# Changing a nanobody against a STAS domain protein

The starting design is a 119-residue nanobody set against a mostly helical face of its target, a STAS domain-containing protein from Acuticoccus.

Target sequence: MSDLTVELETLDDVVVFICNGRVDSNTAKTLQSTVIGRIQEGADHVVMDLANTNYISSAGLRVILMAGKQIKSAGGRFVLCGMQPSVRDVFEVTGFLRLFEICHSREEAVSAAQ

Starting nanobody: QVQLAETGGGLVQPGGARTLSCAASESVTSFLFIGWYRQAPGKPRELVAEIMGSGLTNYGDSLKGRFTISRDNAANTVNLQMNNLAPEDTALYYCNAFRDARGEVNEYWGQGTQVTVSS

Structure prediction before any mutation:
Amino acid sequence: MSDLTVELETLDDVVVFICNGRVDSNTAKTLQSTVIGRIQEGADHVVMDLANTNYISSAGLRVILMAGKQIKSAGGRFVLCGMQPSVRDVFEVTGFLRLFEICHSREEAVSAAQ
Amino acid sequence: QVQLAETGGGLVQPGGARTLSCAASESVTSFLFIGWYRQAPGKPRELVAEIMGSGLTNYGDSLKGRFTISRDNAANTVNLQMNNLAPEDTALYYCNAFRDARGEVNEYWGQGTQVTVSS
């Protein structure tokens, strides 16, 4: 069963999306509705924690790209953290690594997003 | 300015095959990803297939196995081979791409090409 859960935590002004599971063509819809929906509701300092995500499809990359563009347009900060080697490799070969601010840990990312 | 132009649509018999082609005004390897979406009347646009600059491919769940995406670097096209077509494949097929230009990522859509599968 291919599942993704996205947990929300708010730390001061920073909204943290904790992604658990695989981001494939089906679950990317869940990621999009959760993340983009919250950004449209006003979240503009955002962390996406990928520590529990071992796979990301191009559909998932598209959601992350859109989230980053919307937050940048709003003058906010969008930071990724916790990438496993498999996900980091996808970001590297697609050219996504240079497009985003990336930290090792959630704590570092929250600090960078403030 | 990036231009995406689709060709290859038309009327096709059930069980038939067809190849769609997307011609890009920039090198097809310069896109973060480029591929095909489709939209049937009254339905949301859905992913058919896409290919990244690296050559990695991804397919829509319900379309895997019958459709194949490929990149022709010499012709500067991205092609969608469609086999065993059925009436439910009737849709407007769009080329879609993302390109990073000096740190700014932009999305592009073609005008679409109609594929109609009729008995």

Numbering runs sequentially along each chain and follows no antibody scheme. The target's Arg62 is central, forming salt bridges with the binder's Glu50 and Glu107 and lying against its Phe33 and Phe98. The binder's CDR2 loop covers target Ser58, Val93 and Thr94, while CDR3 reaches target Leu65, Lys69, Arg98 and Leu99.

Every structure and outcome here comes from a computer prediction, with nothing measured in a lab. Each step changes the template, meaning the best binder so far, and is compared with it.

## Step 1: threonine 57 to aspartate

Thr57, in CDR2, has no lasting contact with the target. With aspartate, computed binding goes up, and this design becomes the template. Asp57 makes no steady contact either, so the contacts leave the gain unexplained.

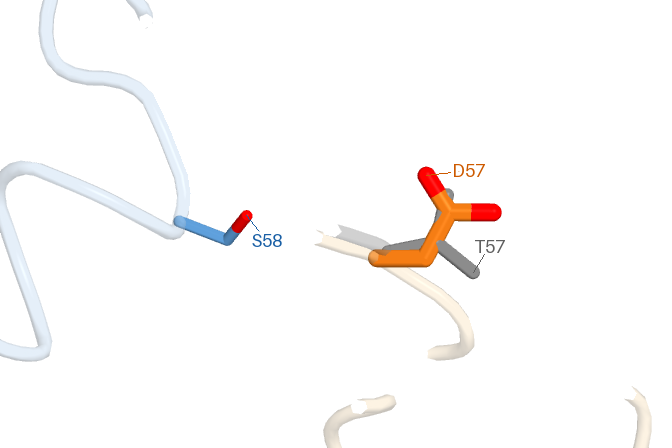
Threonine 57 (gray, overlaid on the new pose) to aspartate (orange), with target Ser58 (blue). Throughout, dashed lines are the polar contacts of just the one model drawn; the text follows the consensus of the predictions, so the two can differ.

## Step 2: phenylalanine 33 to glutamine

Phe33, in CDR1, rests against target Arg62, Leu65 and Phe96. Predicted affinity falls sharply with glutamine, and no reliable pose emerges. A flexible, polar amide probably substitutes poorly for a ring on this largely hydrophobic patch.

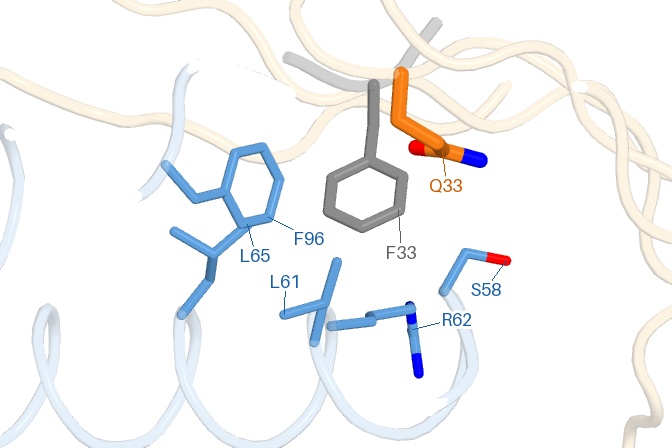
Phenylalanine 33 to glutamine, with target Arg62, Leu65 and Phe96.

## Step 3: glutamate 50 to alanine, phenylalanine 98 to serine, glutamate 104 to aspartate

Glu50, in CDR2, pairs with target Arg62. In CDR3, Phe98 contacts target Arg62, Leu65 and Met66, and Glu104 grazes target Lys72. The variant badly underperforms in silico and cannot be placed with confidence. Removing a charge and a ring from around Arg62 may be responsible, but no change is isolated.

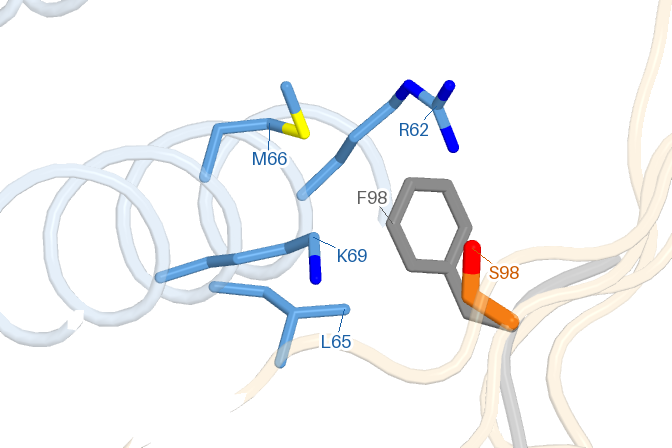
Phenylalanine 98 to serine, overlaid on the template's pose, with target Arg62, Leu65 and Met66.

## Step 4: leucine 56 to methionine

Leu56, in CDR2, only brushes target Thr94. Methionine is predicted to boost binding and joins the template. Met56 lies against target Ser57, Ser58 and Val90, perhaps because its longer, unbranched chain reaches that surface more easily.

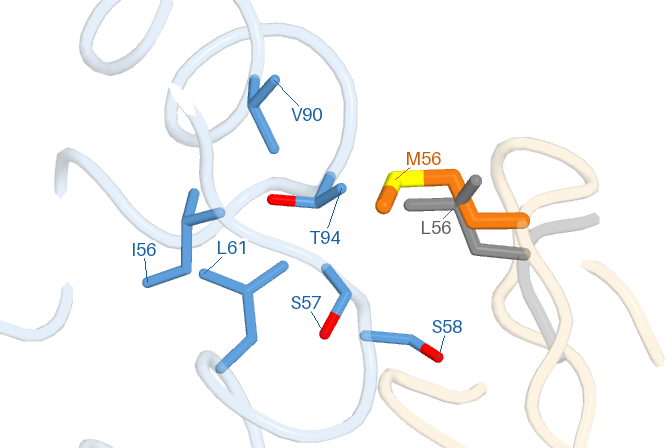
Leucine 56 to methionine, with target Ser57, Ser58, Val90 and Thr94.

## Step 5: aspartate 100 to tryptophan

Asp100, in CDR3, forms a salt bridge with target Arg98 and touches target Leu99. Computed binding goes down steeply with tryptophan, leaving no dependable pose. In this template, the ring apparently cannot make up for the lost negative charge.

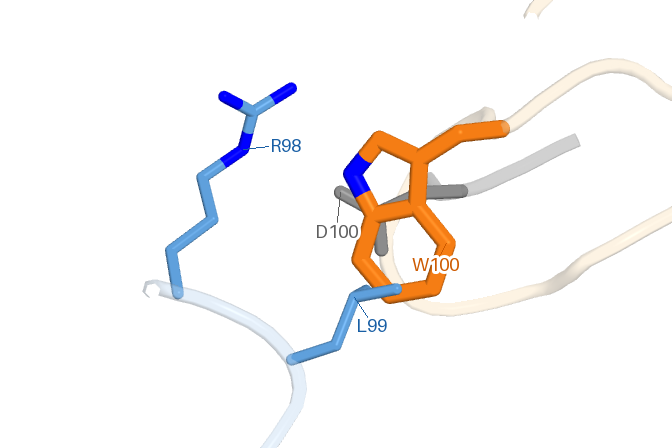
Aspartate 100 to tryptophan, with target Arg98 and Leu99.

## Step 6: phenylalanine 33 to tyrosine, serine 54 to methionine, glycine 103 to serine

Phe33 now sits among target Ser58, Leu61, Arg62, Leu65 and Phe96. Ser54, in CDR2, skims target Val93 and Thr94, and the backbone of Gly103, in CDR3, hydrogen-bonds to target Lys72. This design is predicted to bind far more weakly, and its placement is uncertain. Burying tyrosine's hydroxyl could be costly, though either other change could contribute.

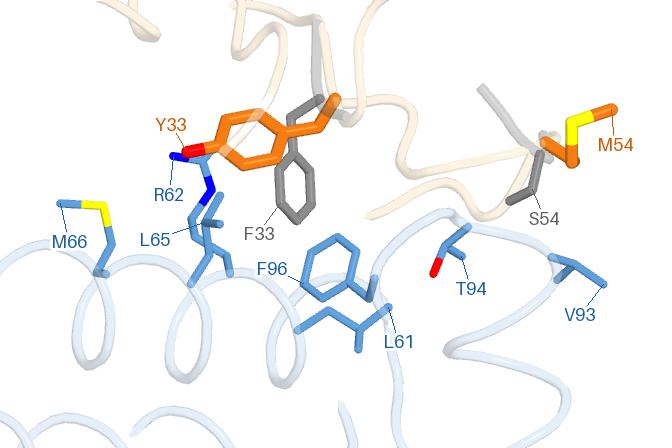
Phenylalanine 33 to tyrosine and serine 54 to methionine, overlaid on the template's pose, with target Arg62, Val93 and Phe96.

## Step 7: phenylalanine 33 to tryptophan, serine 54 to proline, phenylalanine 98 to tyrosine

Both phenylalanines touch target Arg62 and Leu65, while Ser54 lightly meets target Val93 and Thr94. Together the changes are predicted to diminish binding greatly. Trp33 keeps target Leu61, Arg62 and Phe96 but loses Ser58 and Leu65. Pro54 grazes target Val93, and Tyr98 hydrogen-bonds to target Arg62. Other hydrogen bonds appear, but binder Leu32, Met52 and Met56 each lose some packing, which may matter more.

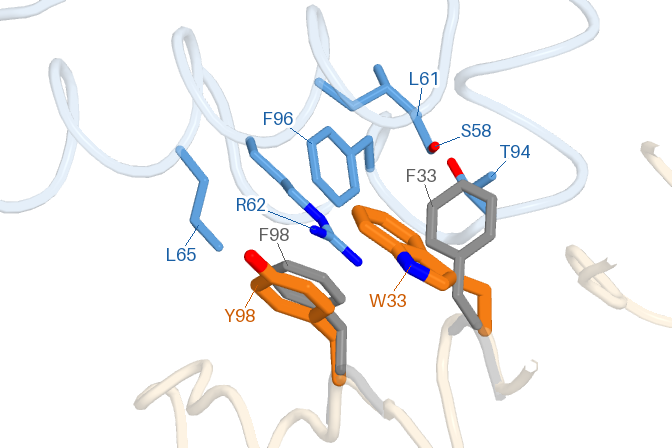
Phenylalanine 33 to tryptophan and phenylalanine 98 to tyrosine, the template overlaid on the new pose, with target Arg62, Leu65 and Phe96.

## Step 8: phenylalanine 33 to leucine

Phe33, with its five target neighbors, gives way to a smaller hydrophobic residue. Predicted affinity falls a long way. Leu33 touches only target Arg62, and although two hydrogen bonds form elsewhere, the salt bridge from framework Asp61 to target Lys29 is among the contacts lost. Hydrophobicity alone seems insufficient without the ring's size and flat shape.

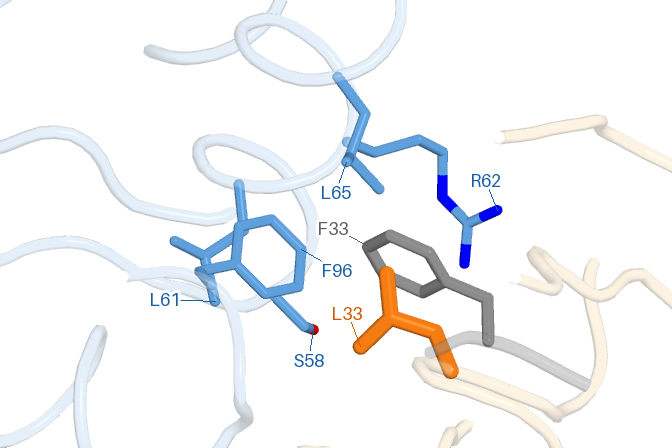
Phenylalanine 33 to leucine, with target Leu61, Arg62, Leu65 and Phe96.

## Step 9: methionine 56 to asparagine

Met56 covers target Ser57, Ser58 and Val90. The asparagine variant underperforms in silico by a wide margin. Asn56 holds no steady contact, and binder Phe98 leaves target Met66. A short polar side chain probably suits this spot less than a larger nonpolar one.

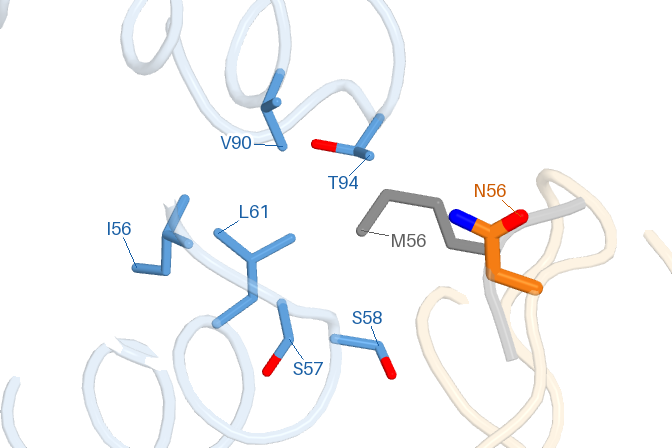
Methionine 56 to asparagine, with target Ser57, Ser58 and Val90.

## Step 10: phenylalanine 33 to glutamate

Phe33 touches both the target's charged Arg62 and its nonpolar Leu61, Leu65 and Phe96. With glutamate, computed binding goes far down and no trustworthy pose remains. An acid could in principle pair with arginine, but burying it among hydrophobic residues likely costs too much.

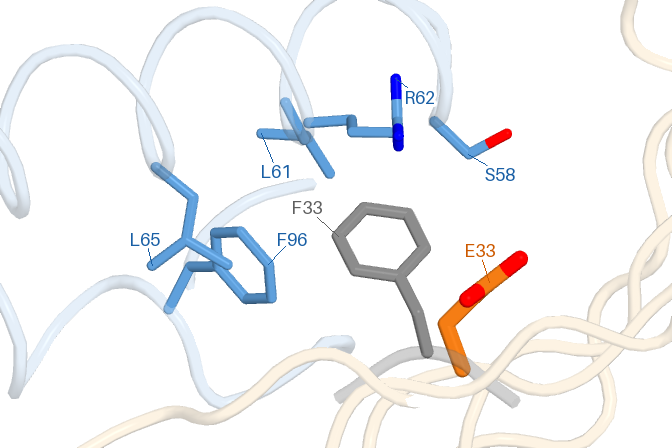
Phenylalanine 33 to glutamate, with target Leu61, Arg62, Leu65 and Phe96.

## Step 11: aspartate 57 to serine

In the current template, Asp57 makes a backbone hydrogen bond with target Ser58. Serine is predicted to diminish binding severely. It scarcely reaches that residue, while binder Phe98 loses target Met66 and binder Asn96 gains a hydrogen bond to target Arg62. Aspartate may help position the loop, though a backbone contact does not explain the side-chain preference.

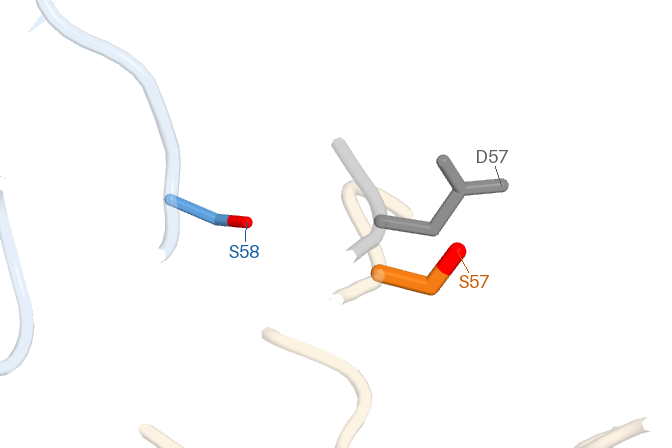
Aspartate 57 to serine, with target Ser58.

## Step 12: glutamate 50 to arginine

Glu50 holds a salt bridge to target Arg62. Reversing its charge makes predicted affinity fall steeply, with no reliable pose. The likely cause is that two positive groups now face each other, with added bulk as well.

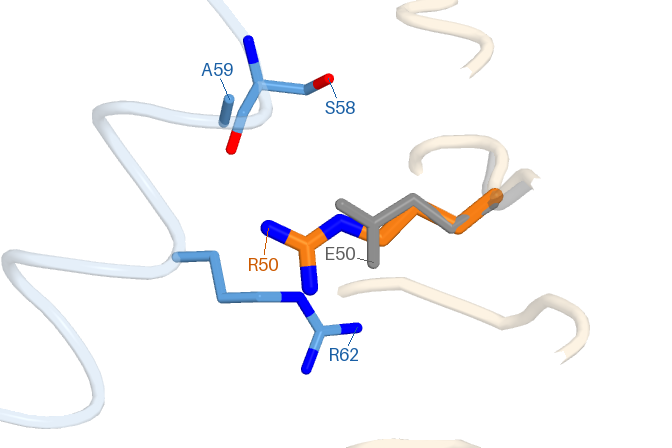
Glutamate 50 to arginine, overlaid on the template's pose, with target Ser58, Ala59 and Arg62.

## Step 13: phenylalanine 33 to asparagine, glutamate 50 to aspartate, asparagine 58 to leucine

Phe33 and Glu50 both engage target Arg62, and Asn58, in CDR2, rests on target Ala59. The variant is predicted to bind more weakly. It adopts a different pose, with Asn33 grazing target Leu99, Asp50 grazing target Leu65, and Leu58 against target Ser58 and Phe96. The shift may reflect the loss of the central contacts, but the changes cannot be judged separately.

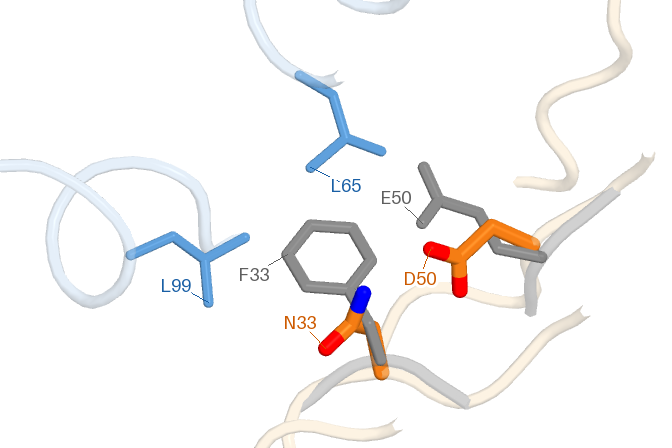
Phenylalanine 33 to asparagine and glutamate 50 to aspartate, the template overlaid on the new pose, with target Leu65 and Leu99.

## Step 14: phenylalanine 98 to glutamate, aspartate 100 to tryptophan, alanine 101 to serine

Within CDR3, Phe98 contacts target Arg62, Leu65 and Met66, Asp100 pairs with target Arg98, and Ala101 has no steady partner. Predicted affinity rises greatly, and all three changes enter the template.

Glu98 forms salt bridges with target Arg62 and Lys69, Trp100 lies against target Arg98 and Leu99, and Ser101 stays free. Binder Leu32 and Val105 lose target Leu65, and framework Tyr37 loses its hydrogen bond to target Arg62. Since Trp100 alone did poorly in step 5, its effect depends on its neighbors. Glu98 may restore the loop's negative charge at a better site, leaving position 100 available for packing.

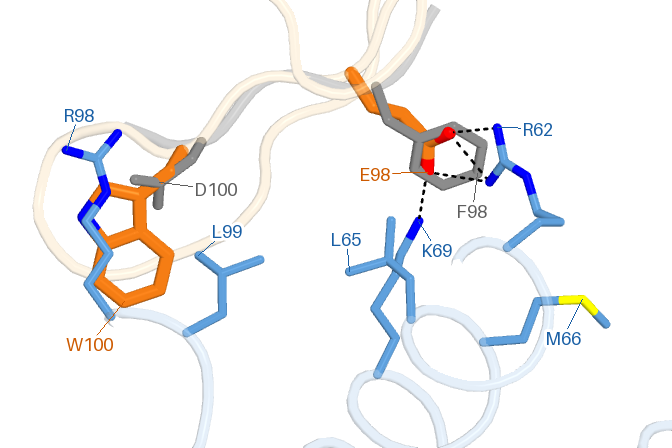
Phenylalanine 98 to glutamate and aspartate 100 to tryptophan, with target Arg62, Lys69, Arg98 and Leu99.

## Step 15: methionine 52 to tryptophan

Met52, in CDR2, nestles among target Ser58, Leu61, Thr94 and Phe96. Tryptophan sends computed binding sharply down, and the binder has no convincing placement. The rigid double ring is probably too large for a space that flexible methionine fills.

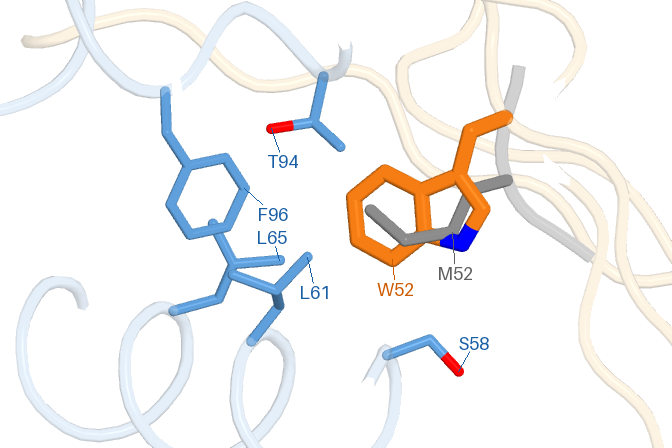
Methionine 52 to tryptophan, with target Ser58, Leu61, Thr94 and Phe96.

## Step 16: methionine 56 to leucine

Met56, still against target Ser57, Ser58 and Val90, returns to the starting residue. Predicted affinity is about unchanged, and the template keeps methionine. Leu56 only brushes target Ser58 and Thr94, so the contacts do not explain the tie. Methionine's earlier advantage may matter less with the altered CDR3.

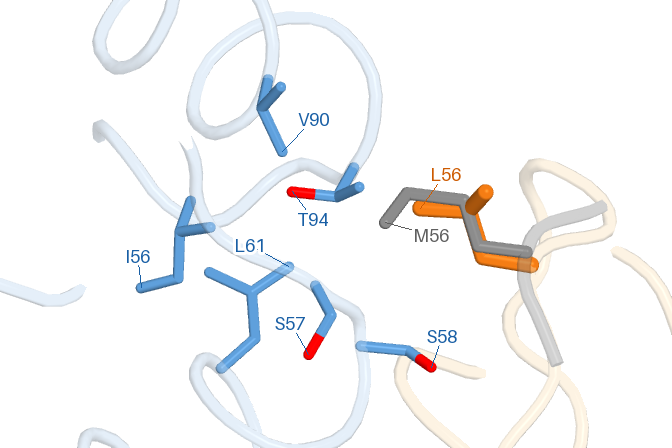
Methionine 56 to leucine, with target Ser58, Val90 and Thr94.

## Step 17: glutamate 50 to threonine, aspartate 57 to tyrosine, tryptophan 100 to methionine

Glu50 pairs with target Arg62, Asp57 hydrogen-bonds to target Ser58, and Trp100 covers target Arg98 and Leu99. In silico, the combination underperforms heavily and yields no dependable pose. Losing the salt bridge is a plausible cause, although three contact points change at once.

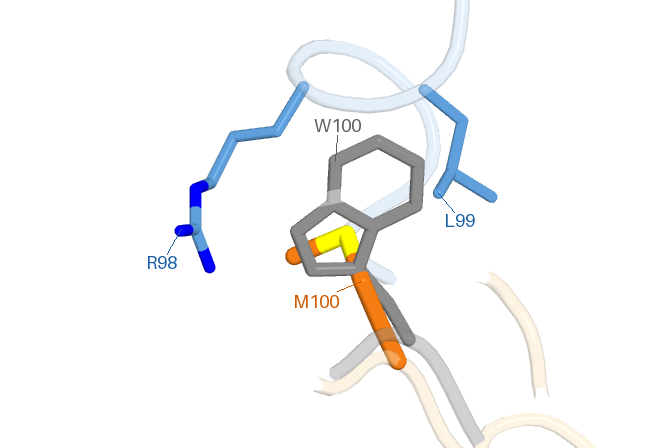
Tryptophan 100 to methionine, with target Arg98 and Leu99.

## Step 18: methionine 56 to proline, glutamate 98 to histidine, tryptophan 100 to tyrosine

Met56 reaches target Val90, Glu98 bridges target Arg62 and Lys69, and Trp100 rests on target Arg98 and Leu99. The result is predicted to bind much more weakly, with its pose unresolved. Histidine lacks the charge for those bridges and proline may distort CDR2, but neither effect is tested alone.

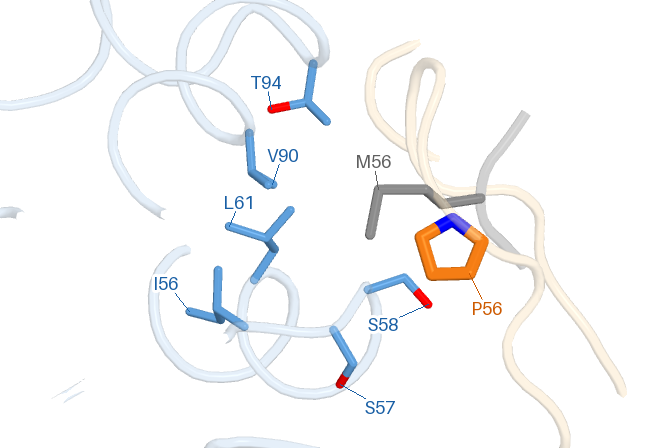
Methionine 56 to proline, overlaid on the template's pose, with target Ser57, Ser58 and Val90.

## Step 19: phenylalanine 33 to leucine, aspartate 57 to proline, valine 105 to isoleucine

Phe33 contacts target Leu61, Arg62, Leu65 and Phe96, Asp57 bonds to target Ser58, and Val105, in CDR3, touches target Lys69. Computed binding goes down a great deal. Pro57 keeps the backbone bond and Ile105 adds target Lys72, but Leu33 retains only target Leu65, and binder Met52 and Met56 lose packing. Step 8 suggests that leucine could account for much of the drop.

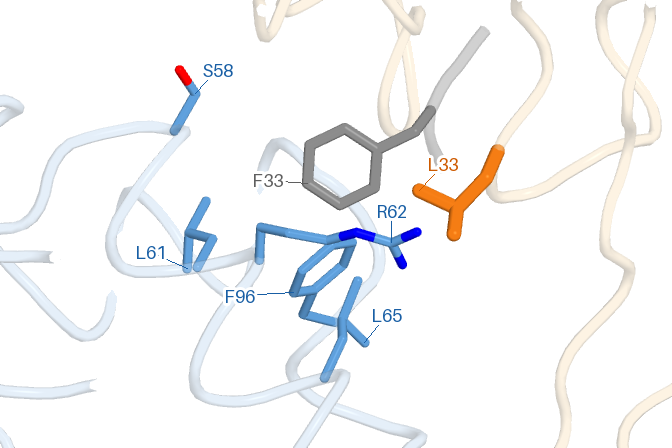
Phenylalanine 33 to leucine, with target Leu61, Arg62, Leu65 and Phe96.

## The final design

The template from step 14 is the best overall and far outperforms the start in silico. It carries threonine 57 to aspartate, leucine 56 to methionine, phenylalanine 98 to glutamate, aspartate 100 to tryptophan and alanine 101 to serine, and its interface is predicted with confidence.

Final sequence: QVQLAETGGGLVQPGGARTLSCAASESVTSFLFIGWYRQAPGKPRELVAEIMGSGMDNYGDSLKGRFTISRDNAANTVNLQMNNLAPEDTALYYCNAERWSRGEVNEYWGQGTQVTVSS

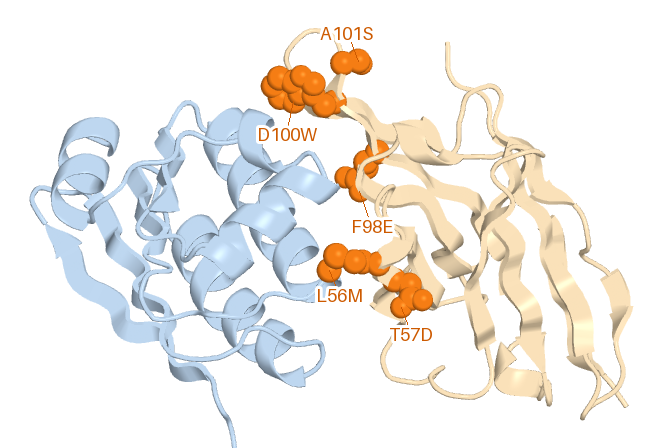
The final complex, with the target pale blue, the binder pale orange and side chains that differ from the start as orange spheres.

## What this target wants from a binder

The predictions favor a closely fitted hydrophobic center, with binder Phe33 and Met52 against target Leu61 and Phe96. Every design that replaces Phe33 does worse, even with another aromatic residue among its changes. They also favor acids facing the target's positive charges: binder Glu50 at Arg62, and binder Glu98 between Arg62 and Lys69. Tryptophan at binder position 100, over target Arg98 and Leu99, is favored only in the company of Glu98 and Ser101.

In CDR2, the predictions prefer aspartate at 57 and a sizable nonpolar residue at 56, where leucine roughly matches methionine in the final design. They argue against polar or smaller residues at 33, positive charge at 50, a bulky ring at 52, a short polar residue at 56, and trading central packing for extra hydrogen bonds.